Side-chain replacements in a nanobody modelled against a carbohydrate sulfotransferase

The target is a carbohydrate sulfotransferase from Tigriopus californicus.

Target sequence: MLDLSRRAEELPENAFKMIFVRHPLKRLVSAYVEKFVKTQEKNFIQPLKEFIRNQNAETLEINFPIFIKFVIHEMQRYRLSYGTHHWIPYTSLCQICQTRLDFIGHLETLNEDAELLIELFPKLKKFIPTKRNNISDQTLHNTALHNDPNQTQNYFSQLDNKTRQDLLLIYKLDCSIFGYDCNEFW

Starting nanobody, numbered sequentially along the chain: QVQLVESGGGLVQTGGSLRLSCAASGRLTRSAIIGWFRQAPGKEREFVSSIIWGSGSTFYANSVKGRFTISRDNAKNTVYLQMNSLKAEDTAVYYCAASYTYRLGGSLPEDYNYWGQGTQVTVSS

All structures and binding outcomes here are computed predictions, with no affinity measurements behind them.

The first trial, G105S in the binder's CDR3, was predicted to be harmless but no improvement on the starting design. Neither glycine nor serine kept up any contact with the target, so the added hydroxyl apparently had no partner there. The starting design remained the reference, the running best on which each trial was built and against which it was compared.

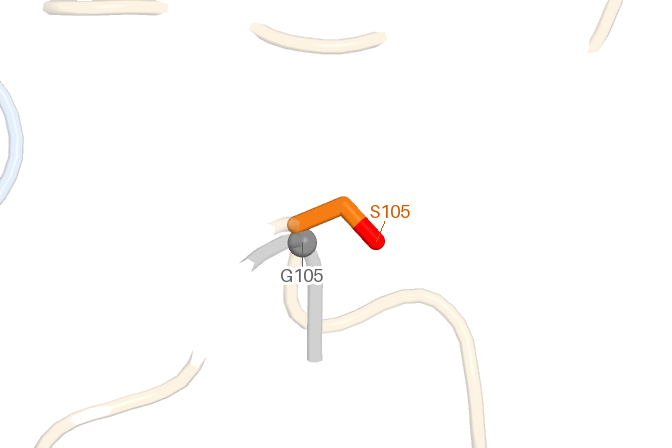
G105S, with no target residue near enough to draw; close-ups show the old side chain in gray, the new one in orange and target residues in blue. Throughout, dashed lines are the polar contacts of just the one model drawn; the description keeps to bonds found in a majority of the models.

Trial 2, N113H in CDR3, was expected to enhance affinity. The asparagine had made no lasting contact with the target, whereas the histidine lay against target L120. A flat imidazole ring offers a leucine more surface than a small amide does, which may explain part of the gain. The rest of the loop adjusted too. Binder Y114 joined in against L120, binder T101 gave up its contact with target L101 and hydrogen bonded to the backbone of target D102, and binder Y102 formed a backbone-to-backbone hydrogen bond with target L101. The benefit may therefore have come from a better-seated CDR3 as a whole. N113H was carried forward in the new reference.

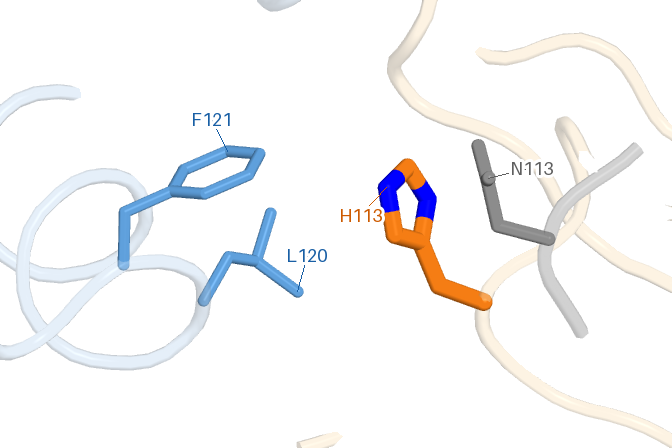
N113H beside target L120 and F121.

In trial 3, G105S was made on this new reference, and predicted binding was essentially unchanged. Position 105 again stayed clear of the target. Elsewhere, binder Q1 stopped resting against target E119 and binder R27 against target E112, at no evident cost. The serine was not kept.

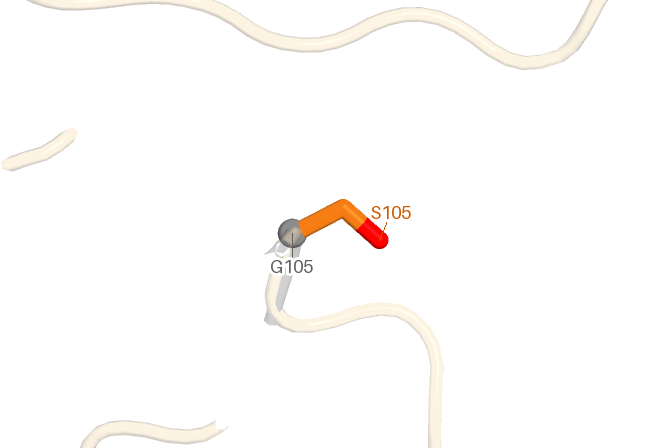
G105S in the N113H background, with no target residue within drawing range.

Trial 4 placed G54N in CDR2 and was strongly disfavored by the calculation. The glycine had only grazed target G179, and with asparagine the complex could no longer be modelled reliably, leaving no new contacts to interpret. A sparse set of contacts does not always mean spare room. Glycine can let a loop pass very close to another chain, and it allows backbone angles that are costly for other residues. Either property could have mattered here.

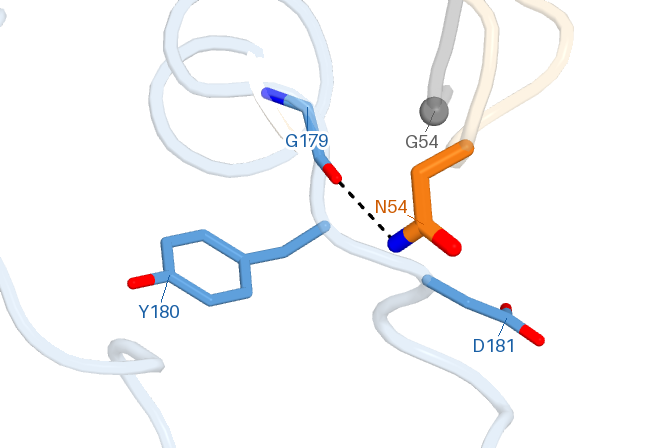
G54N with target G179, Y180 and D181.

G54E, in trial 5, was predicted to diminish binding sharply. The light touch of binder G54 on target G179 again gave way to a model with no dependable binding position. Glutamate is longer than asparagine and negatively charged, but since the neutral amide had fared similarly, charge alone was an unlikely explanation. The reference kept its glycine.

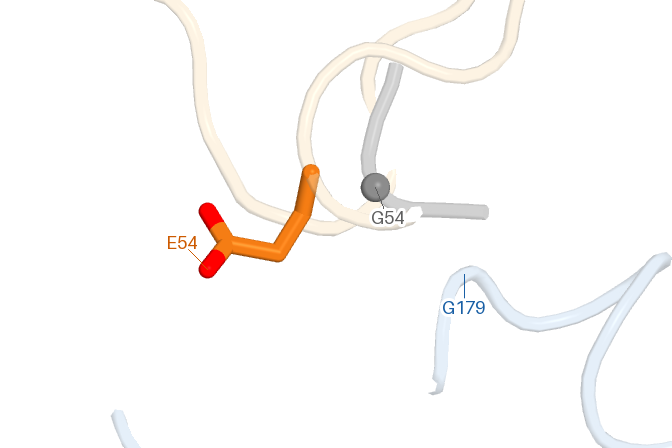
G54E next to target G179.

Trial 6 made S31A in CDR1, which was expected to reduce affinity. Alanine sat against target I104 and F178 just as serine had, and one might have thought a methyl group better suited to those hydrophobic partners. The differences appeared farther away: binder R27 lost its hydrogen bond to target T109, binder Q1 no longer rested against target E119, and binder H113 came off target L120. Perhaps the serine hydroxyl helped hold CDR1 in shape, though the local contacts did not show why it mattered. Serine was retained.

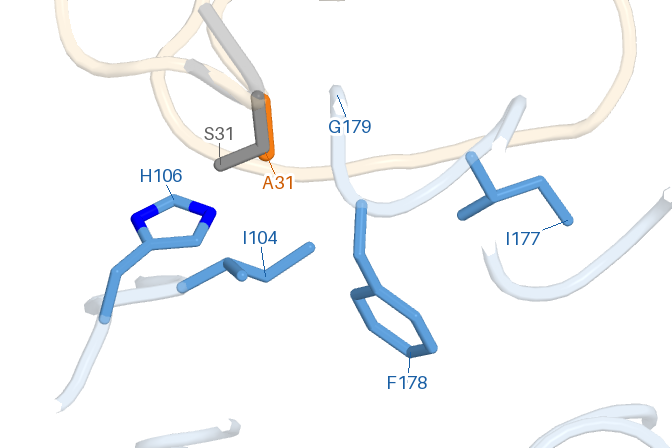
S31A among target I104, H106, I177, F178 and G179.

With G54T in trial 7, the calculation predicted a large loss of binding. Where glycine had skimmed target G179, threonine yielded no trustworthy arrangement of the two proteins. Threonine is compact, but it branches right beside the backbone and restricts its conformation, so it plausibly suited neither a tight gap nor a demanding turn. It was discarded.

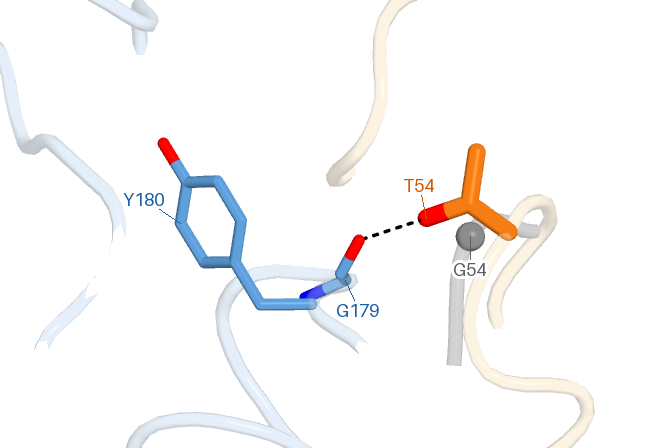
G54T near target G179 and Y180.

Trial 8, T29I in CDR1, was predicted to be very harmful. The threonine had been in marginal contact with target H106, D113 and L116. Isoleucine did not tighten those contacts, and ended up with no persistent partner as the binder moved to a different position. In that arrangement binder R27 formed a salt bridge with target E115 and binder L28 leaned on target E112 and D113. However, R27 lost its hydrogen bond to target T109, and binder Q1 lost both its backbone hydrogen bond and its packing with target E119. A larger, wholly nonpolar side chain probably fitted poorly beside the histidine and aspartate, and the new contacts did not make up for the disruption. T29 stayed.

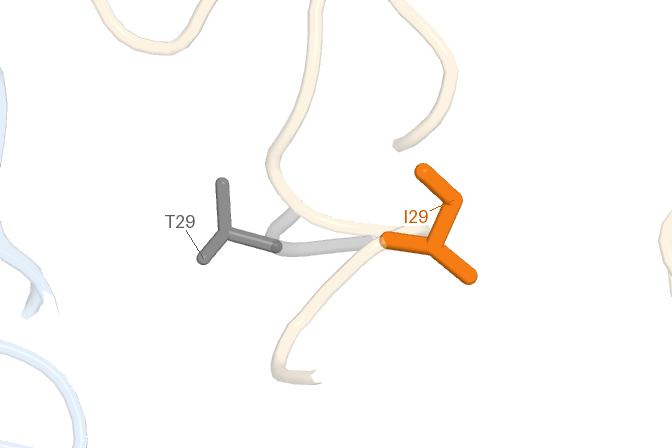
T29I, with the old binder laid onto the new pose and no target residue close enough to draw.

Trial 9 was G54S, and the calculation disfavored it heavily. Even this small side chain, replacing the glycine that brushed target G179, left the binder without a credible placement. That suggested the trouble lay in having a side chain at all, more than in its particular chemistry. The reference was unchanged.

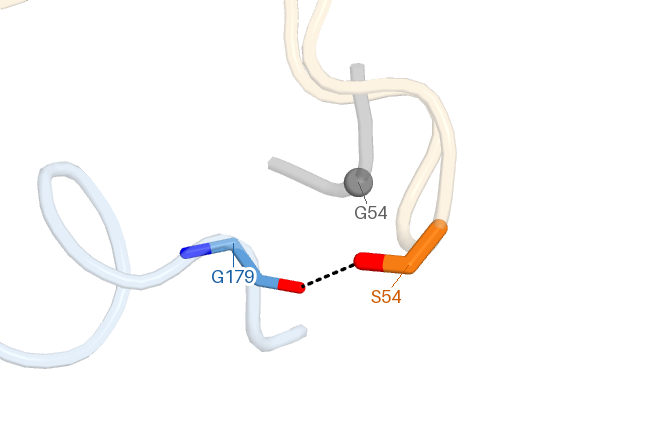
G54S alongside target G179.

In trial 10, the CDR1 replacement R30K was predicted to diminish binding. Lysine kept the positive charge and lay against the same target residues as arginine, namely H106, G179 and Y180, so the contacts alone did not explain the drop. One possibility is that arginine's broad, flat guanidinium group covered this ring-rich surface better than the narrow chain and compact charge of lysine. Arginine remained in place.

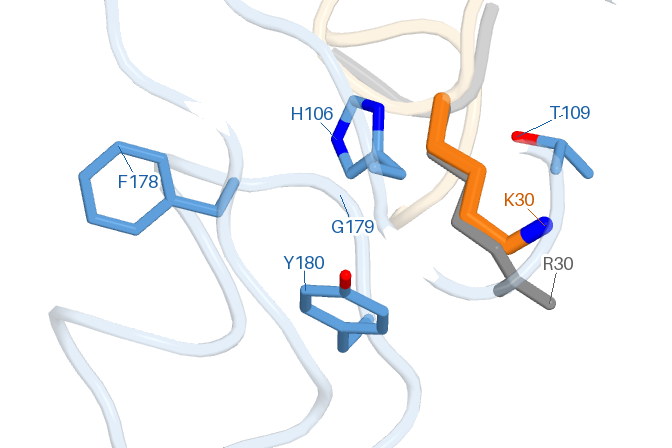
R30K with target H106, T109, F178, G179 and Y180.

Trial 11, G106N in CDR3, was favored by the calculation. Neither the old nor the new residue had a sustained contact with the target, and the only change at the interface was that binder R27 no longer rested against target E112. The contacts thus gave no reason for the gain. Asparagine may have steadied the loop, since it is less flexible than glycine yet is comfortable in many turns, but that is conjecture. The design carrying N113H/G106N became the reference.

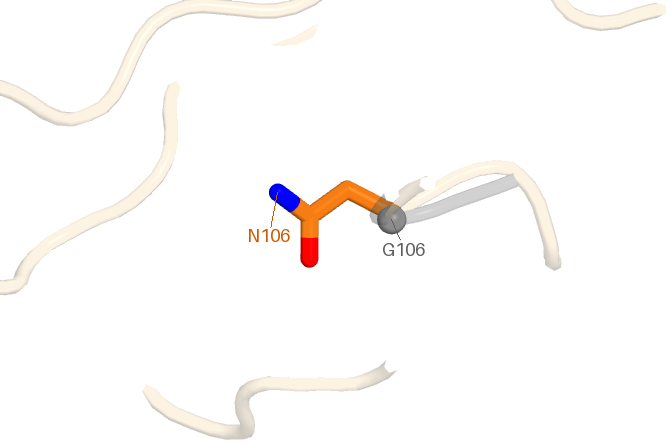
G106N, with no target residue close enough to be shown.

Y100T, the CDR3 replacement in trial 12, was expected to reduce affinity greatly. The tyrosine had spanned target L116 and L120, two leucines in a helical stretch. The much shorter threonine reached only L120, and binder H113 lost its own contact with that leucine. The aromatic ring seems to have covered this hydrophobic patch and perhaps supported the neighboring histidine as well. Y100 was kept.

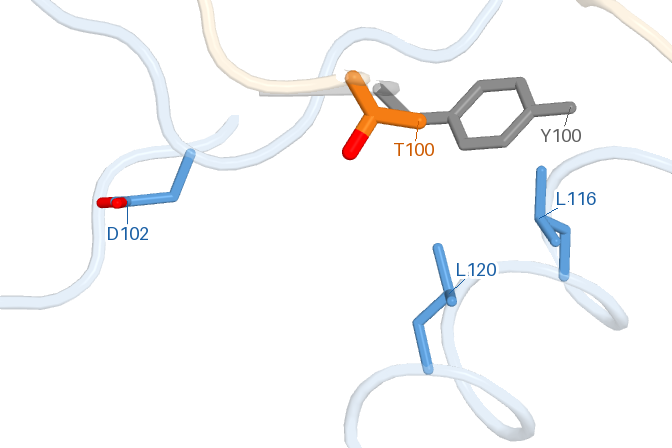
Y100T with target D102, L116 and L120.

Trial 13 returned to CDR1 with R30L, which was predicted to be harmless, with binding about level with the reference. Leucine met target H106, G179 and Y180 as arginine had, and binder Y102 picked up a contact with target T99. Taken with the lysine result, this suggested that position 30 depended more on the shape of its contact surface than on positive charge. A branched hydrocarbon and a flat guanidinium may each fit these rings in a way that lysine did not. With no clear gain, the leucine was not adopted.

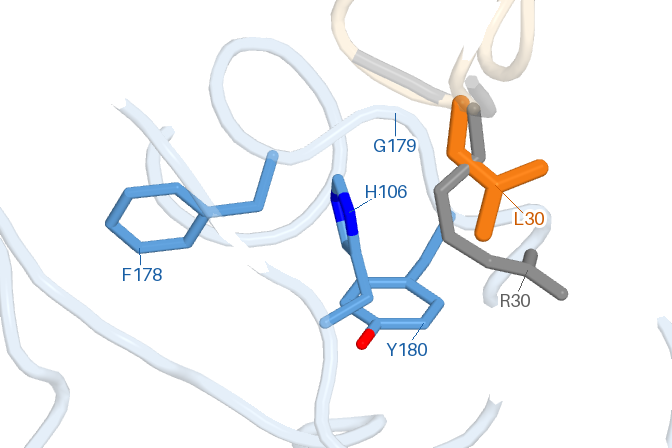
R30L against target H106, F178, G179 and Y180.

L104H in CDR3 was trial 14, and it was predicted to be neutral for binding. In the reference, binder L104 shared a backbone-to-backbone hydrogen bond with target T99. The histidine lacked that bond and made only glancing contact with target Q98 and T99. Exchanging a hydrophobic side chain for a polar ring at so little cost suggested a tolerant position at the rim of the interface. The reference kept leucine.

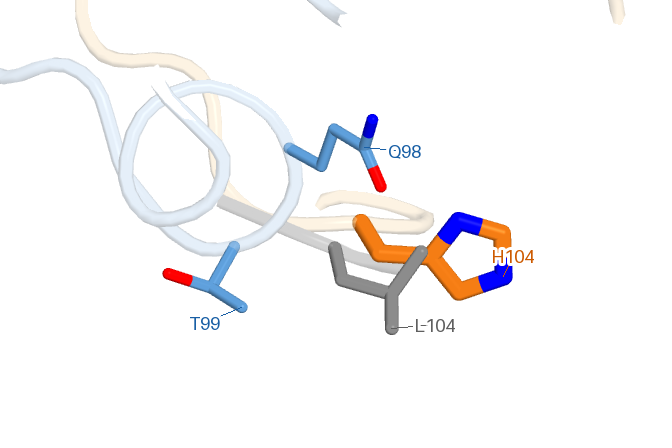
L104H near target Q98 and T99.

Trial 15, Y102I in CDR3, was predicted to diminish binding severely. The tyrosine had rested on target I177 while its backbone hydrogen bonded to that of target L101. Isoleucine touched both I104 and I177 of the target, a reasonable hydrophobic match, but the backbone bond disappeared. So did the hydrogen bonds from binder T101 to the target D102 backbone and from binder L104 to target T99, along with the contact between binder H113 and target L120. Binder R27 regained its contact with target E112, which was little compensation. The likely reading is that tyrosine held CDR3 in register with the target's backbone, and that the shorter, branched isoleucine seated the loop differently. The replacement was dropped.

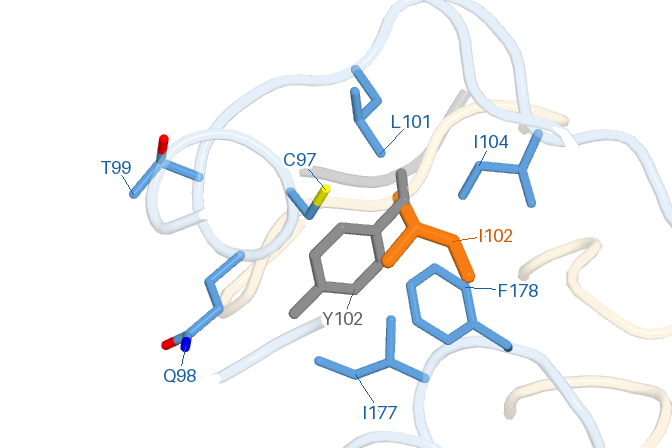
Y102I amid target T99, L101, I104, I177 and F178.

Trial 16 made G54S on the N113H/G106N reference, where it was predicted to be highly harmful. The glycine had lightly touched target G179, Y180 and D181. This time the model gave interpretable contacts, with the serine pressed against G179 and hydrogen bonded to its backbone. Meanwhile, binder R27 lost both its hydrogen bond to target T109 and its salt bridge with target D113, and binder S31 came away from target F178. Making room for the serine probably disturbed the seating of CDR1, so a new local hydrogen bond came at the expense of more valuable interactions. Glycine was retained.

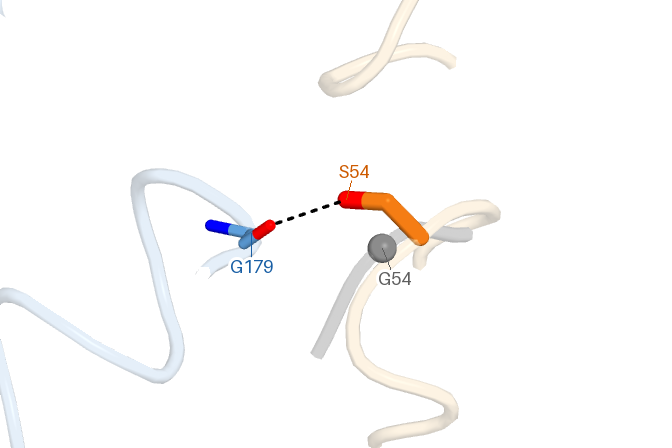
G54S in the N113H/G106N background, beside target G179.

The best design overall carried N113H/G106N. It was predicted to bind far better than the starting nanobody, and its interface was modelled with confidence.

Final sequence: QVQLVESGGGLVQTGGSLRLSCAASGRLTRSAIIGWFRQAPGKEREFVSSIIWGSGSTFYANSVKGRFTISRDNAKNTVYLQMNSLKAEDTAVYYCAASYTYRLGNSLPEDYHYWGQGTQVTVSS

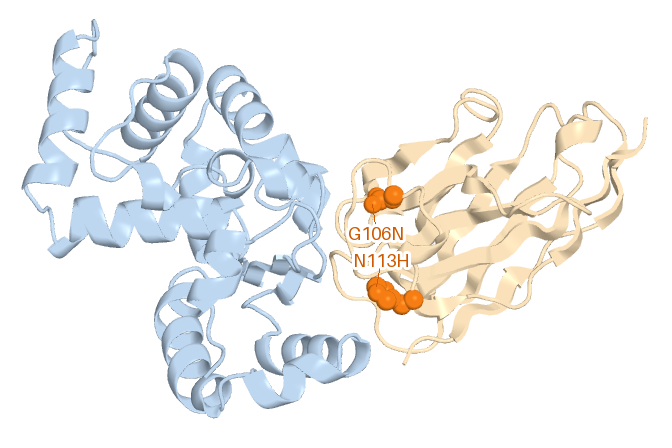
The whole final complex, with the target in pale blue, the binder in pale orange and the side chains changed by N113H/G106N as orange spheres.

For this target, the predictions favor a CDR3 that covers hydrophobic side chains with rings while pairing with exposed backbone. Binder Y100 spans target L116 and L120, with H113 and Y114 also meeting L120. Binder Y102 rests on target I177, and the stretch from binder T101 to L104 hydrogen bonds to the backbone of target T99, L101 and D102. Asparagine is preferred to glycine at binder position 106, although it makes no steady contact, while binder positions 104 and 105 tolerated the replacements tried.

In CDR1, the favored pattern has binder R27 reaching target T109 and D113, a small polar threonine at 29, arginine or leucine at 30 against target H106, G179 and Y180, and serine at 31 against target I104 and F178. CDR2 does best with glycine at 54, next to target G179. Binder S55 and S57 hydrogen bond to target S176, and binder Q1 and Y114 to target E119, though none of those binder residues was varied.

Above all, the predictions argue against adding a side chain at binder position 54, swapping the tyrosines at 100 or 102 for shorter branched residues, or putting isoleucine at 29. Lysine at 30 and alanine at 31 are also disfavored, though less strongly.